Redesigning an antibody Fv against a bacterial restriction endonuclease

The target was a bacterial restriction endonuclease: MVSLNPYEFQDLIAFLLDGMGYHISEVAQKGPDGGVDIIAYTDPLGAQQPRILVQVKHKPETSIPPAEIQQLAGAMKRPSDVGIFATSGNFSSNAKKEARNSGQHIELIDFGRLIDLWQEHYQDLSDEQKNILPLHPIYFLGSNE

The starting Fv, numbered sequentially along each chain, was: VH: EVQLVESGGGLIQPGGSLRLSCAASGFTVSSYSMSWVRQAPGKGLEWVSVITLRGNTYYADSVKGRFTISRDNSKNTLYLQMSSLRAEDTAVYYCARTPSRDPGYWGQGTMVTVSS VL: DIQMTQSPFTLSASVGDRVTITCRASQSVESNLNWYQQKPGKAPKLLIYAASILQSGVPSRFSGSESGTDFTLTISSLQPEDFATYYCQQTYTIPYTFGQGTKVEIK

All structures and changes in binding described here came from prediction, not measurement.

The first design replaced N with V at position 56 of VH, and our model estimated that this greatly diminished binding. The asparagine, in CDR-H2, had only grazed target V27 and Q29, and the variant could not be placed reliably on the target. Such light contacts did not explain so large a loss. The starting Fv remained the incumbent, the best design so far.

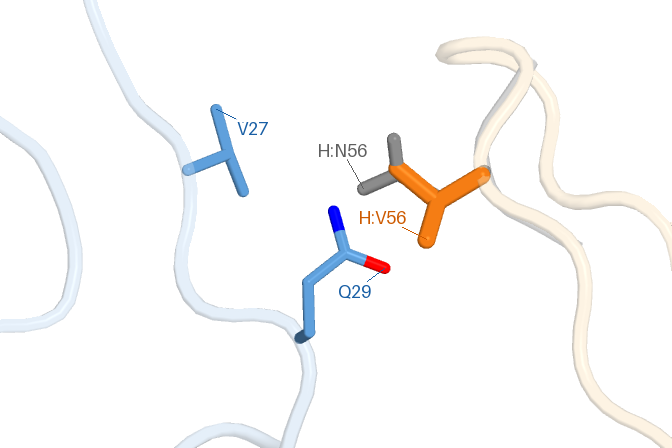
N (gray) to V (orange) at VH position 56, overlaid on the earlier pose, with target V27 and Q29 in blue. Here and below, any dashes link polar atoms that lie close in one sampled model; the text goes by what most predictions agree on, which may be fewer bonds.

With N to F at position 32 of VL, engagement was predicted to be severely impaired. This CDR-L1 asparagine had rested against target N5, and no convincing complex emerged with phenylalanine. The ring may have been too bulky for that spot.

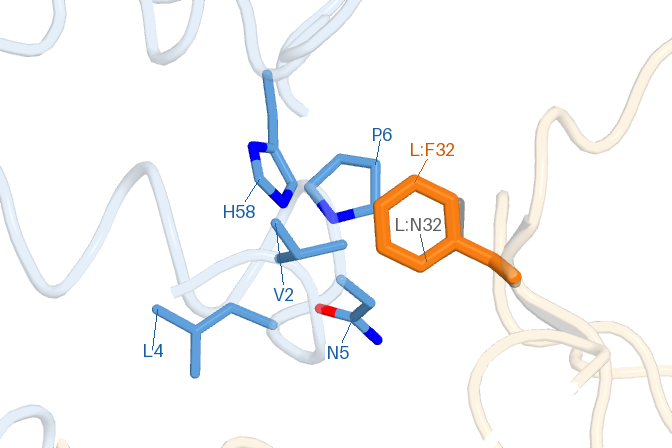
N to F at VL position 32, overlaid on the earlier pose, with target L4, N5 and P6.

For R to Y at position 101 of VH, the prediction was binding about level with the incumbent. In CDR-H3, the arginine had hydrogen-bonded to the backbone of target N131 and I132, and through its own backbone to target S3. Tyrosine lost the S3 bond but kept the others, added one to the backbone of target L133, and packed along N131 to P134. VH T57 also gained a backbone bond to target Q29. The broader contact brought no clear advantage, so arginine stayed.

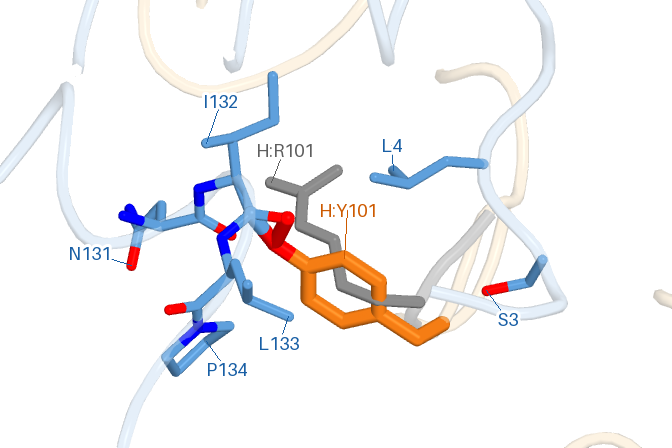
R to Y at VH position 101, with target S3, L4 and N131 to P134.

In the model, Y to R at position 96 of VL rendered the Fv far less sticky. The CDR-L3 tyrosine had hydrogen-bonded to target N5 and leaned on target Y7, whereas arginine gave no dependable binding mode. A flexible, charged chain was probably a poor substitute for a ring that could both pack and position a hydroxyl.

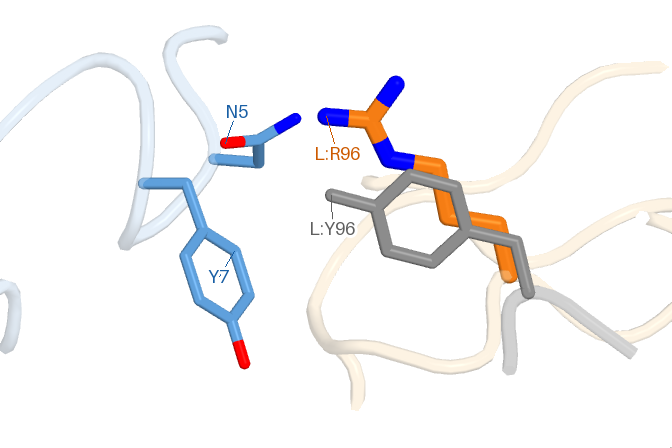
Y to R at VL position 96, with target N5 and Y7.

Replacing T with A at position 52 of VH appeared to leave predicted affinity much lower. The CDR-H2 threonine had only brushed target D11, yet without it the complex became uncertain. It may have helped shape its loop, a role that target contacts would not reveal.

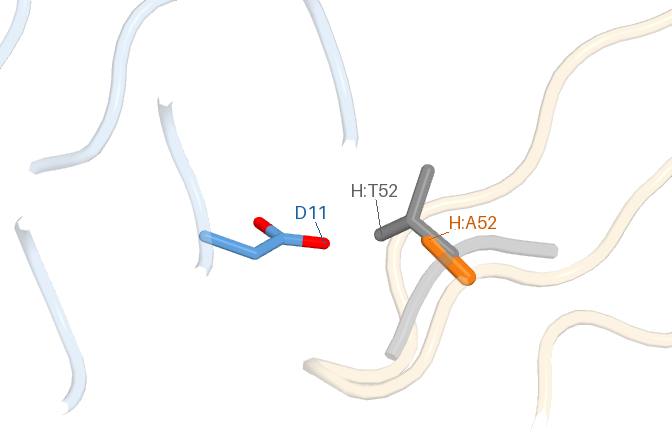
T to A at VH position 52, with target D11.

The variant with T to W at position 98 of VH was expected to bind far less strongly. This CDR-H3 threonine had no persistent contact with the target, and the tryptophan design found no reliable pose. The large indole might have crowded the surrounding loops.

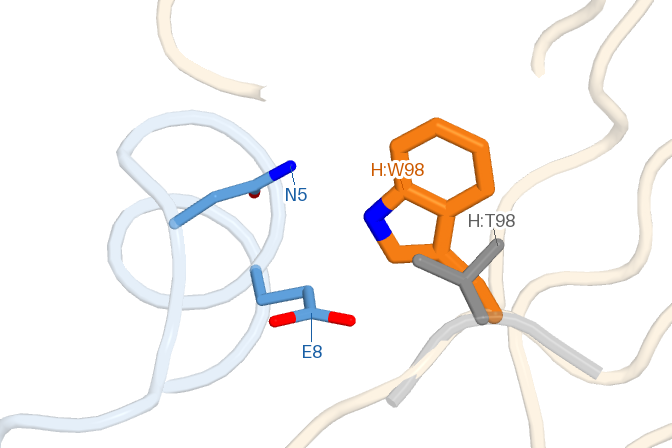
T to W at VH position 98, overlaid on the earlier pose, with target N5 and E8.

Next came S to F at position 100 of VH, which our model estimated to diminish binding. The CDR-H3 serine had lain against target L4, its backbone bonded to target S3. With phenylalanine the placement was doubtful, suggesting that a nearby leucine did not guarantee room for a large hydrophobic group.

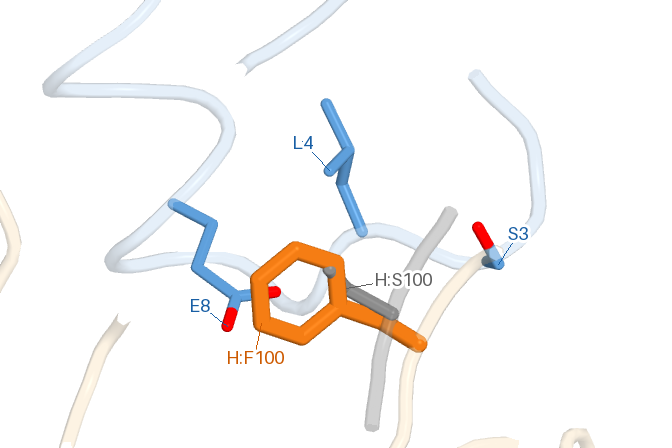
S to F at VH position 100, with target S3, L4 and E8.

When VH took on S to N at position 33, its computed engagement was impaired. Both residues made only glancing contact with target E8 from CDR-H1. Elsewhere, VH R101 gained packing against target V2, but backbone hydrogen bonds vanished from VH L53 and T52's other near neighbour, VH R54, to target D11, and from VH S100 to target S3. Asparagine seemed to unsettle adjacent loops without gaining a hold itself.

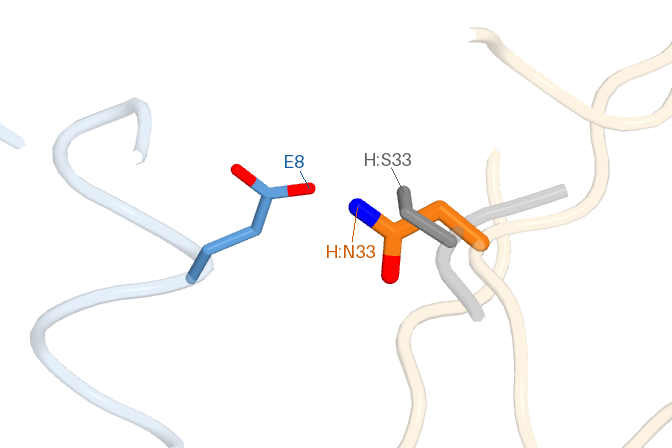
S to N at VH position 33, with target E8.

For R to T at position 54 of VH, the prediction was improved binding over the incumbent. The CDR-H2 arginine had packed against target D11, A14 and F15, bonding to D11 through its backbone. Threonine gave up A14 but bonded to D11 with its hydroxyl. VH N56 and T57 gained hydrogen bonds to target A28 and Q29 respectively, although VH R101 lost its bond to target S3. A shorter side chain perhaps let the loop settle closer, outweighing the loss of a positive charge beside an aspartate. This design became the incumbent.

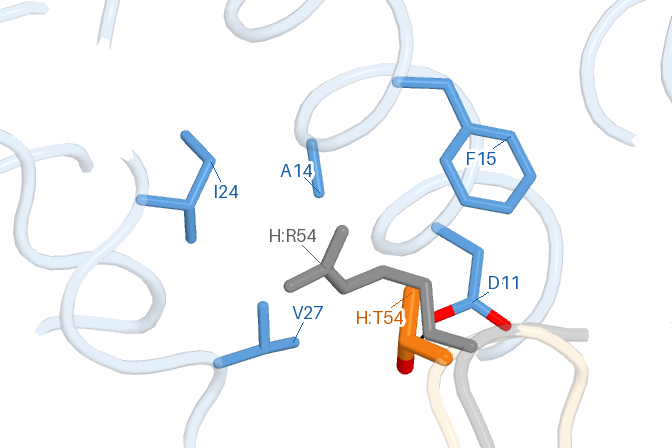
R to T at VH position 54, with target D11, A14, F15 and V27.

On that background, Y to N at position 96 of VL made the modelled Fv much less sticky. The tyrosine's hold on target N5 and Y7 gave way to an uncertain complex. Asparagine, like arginine, can form hydrogen bonds, so the two results pointed to a need for the aromatic ring's shape and reach.

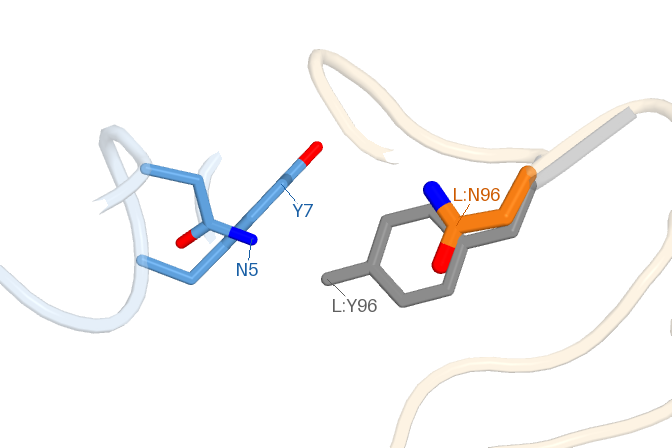
Y to N at VL position 96, overlaid on the earlier pose, with target N5 and Y7.

Tried on the new incumbent, N to F at position 32 of VL again left computed affinity far lower. The asparagine now merely skimmed target S3, L4 and N5, but phenylalanine still yielded no credible pose, consistent with limited space beside the target's N-terminal loop.

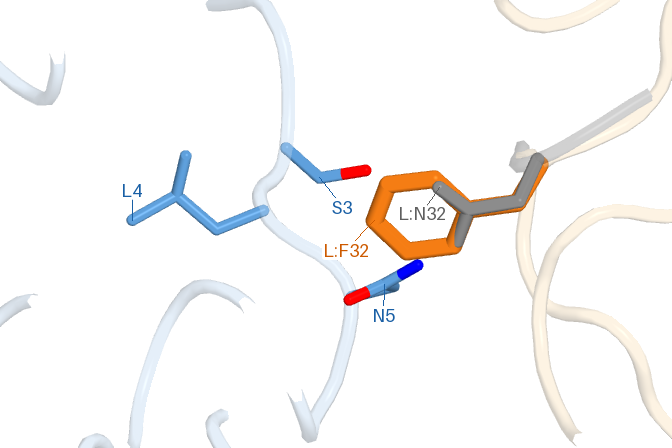
N to F at VL position 32, overlaid on the earlier pose, with target S3, L4 and N5.

The variant with T to K at position 52 of VH was predicted to bind far more weakly. Threonine had lightly touched target D11, and lysine produced no trustworthy complex despite its complementary charge. Together with the alanine result, this suggested that threonine's compact, branched shape or its hydroxyl mattered.

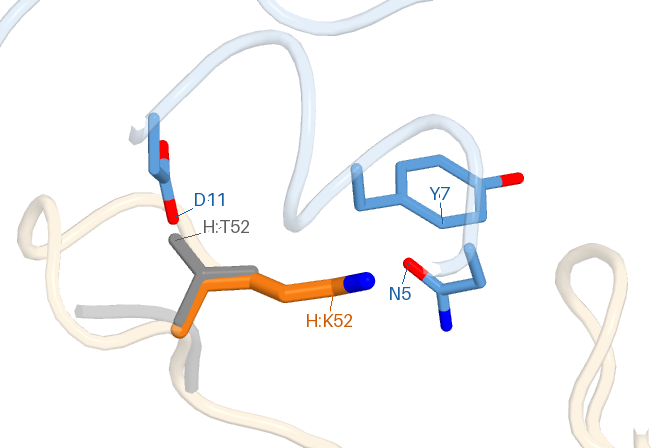
T to K at VH position 52, overlaid on the earlier pose, with target N5, Y7 and D11.

Our model estimated that S to Y at position 33 of VH boosted binding. Serine had made no lasting contact in the incumbent. Tyrosine packed against the helical target residues Y7, E8 and D11, hydrogen-bonding to D11 and to the backbone of Y7 and E8. It apparently spanned a gap that serine and asparagine could not. Although VH S31 lost its bond to target N131, the replacement was carried forward alongside VH T54.

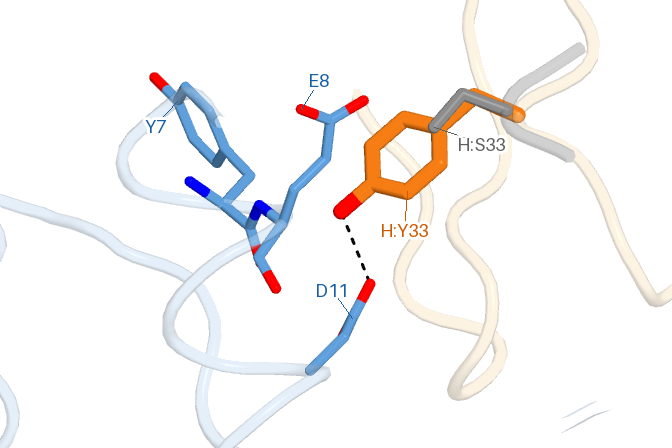
S to Y at VH position 33, with target Y7, E8 and D11.

When this incumbent took on N to V at position 56 of VH, predicted engagement was enhanced. The asparagine had by now bonded to the backbone of target V27 and A28 and rested on Q29. Valine gave up those bonds and packed against both V27 and Q29. The same replacement had fared very badly in the starting Fv, so VH T54, Y33 or both may have positioned the loop where a hydrophobic side chain could help. This design became the incumbent.

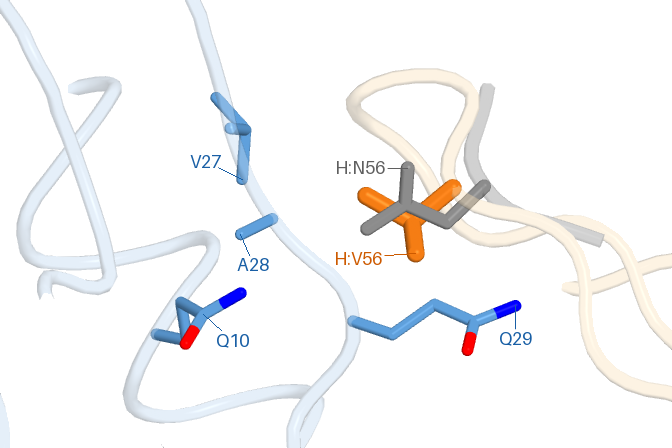
N to V at VH position 56, with target Q10, V27, A28 and Q29.

For T to S at position 98 of VH, the prediction was weakened binding. Neither residue touched the target consistently. VH L53 regained its backbone bond to target D11 and VL Y96 its packing against target Y7, but VH Y33 stopped packing against D11. As with tryptophan, the effect was probably indirect, and threonine stayed.

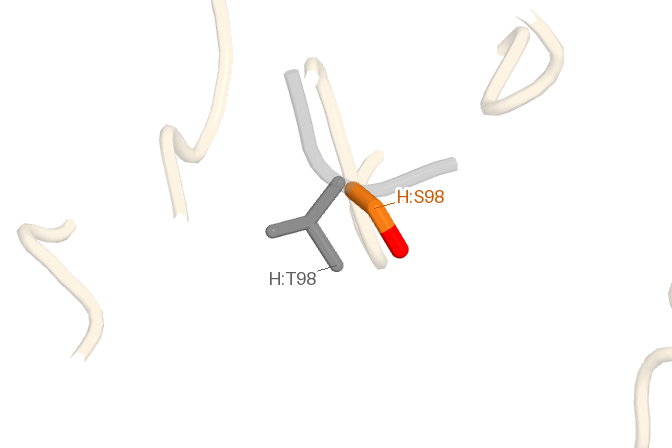
T to S at VH position 98, with no target residue close enough to draw.

In the model, Y to L at position 33 of VH rendered the Fv much less sticky. Leucine kept only the packing against target E8, and VL Y92 lost its packing against target N5. Restored bonds from VH S31 to target N131 and from VH L53 to target D11 did not compensate. Hydrophobic bulk alone seemed unable to stand in for tyrosine's reach and hydroxyl.

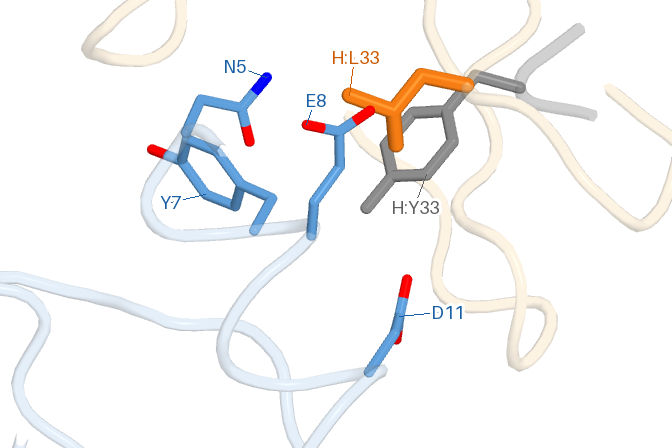
Y to L at VH position 33, with target N5, Y7, E8 and D11.

The best design combined three VH replacements: S to Y at position 33, R to T at position 54 and N to V at position 56. Its complex was modelled with confidence, and its predicted binding was far better than that of the starting Fv.

Its sequence was: VH: EVQLVESGGGLIQPGGSLRLSCAASGFTVSSYYMSWVRQAPGKGLEWVSVITLTGVTYYADSVKGRFTISRDNSKNTLYLQMSSLRAEDTAVYYCARTPSRDPGYWGQGTMVTVSS VL: DIQMTQSPFTLSASVGDRVTITCRASQSVESNLNWYQQKPGKAPKLLIYAASILQSGVPSRFSGSESGTDFTLTISSLQPEDFATYYCQQTYTIPYTFGQGTKVEIK

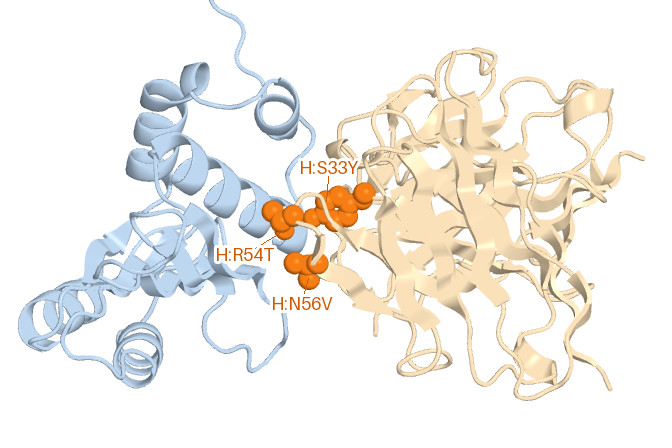
The final complex, with the target pale blue, the Fv pale orange and the replaced side chains as orange spheres.

Overall, the predictions favored a binder centred on the target helix bearing Y7, E8, D11 and F15. They preferred tyrosine at VH position 33 and a short hydroxyl-bearing residue at VH position 54, both bonding to target D11, with hydrophobic VH L53 against target F15 and I132. Once those were in place, a small hydrophobic residue at VH position 56 suited target V27 and Q29, while VH T57 and Y58 held target Q29 and K30. VH S100 bonded to target E8, and VH position 101 accepted arginine or tyrosine. VL T91, Y92, I94 and Y96 gripped target N5 to Y7, with tyrosine strongly preferred at position 96.

The predictions disfavored bulky rings at VL position 32 and VH positions 98 and 100, and every replacement tried for VH T52 or T98, however little those threonines touched the target. Around target D11, they favored well-placed hydroxyl groups over long, positively charged side chains.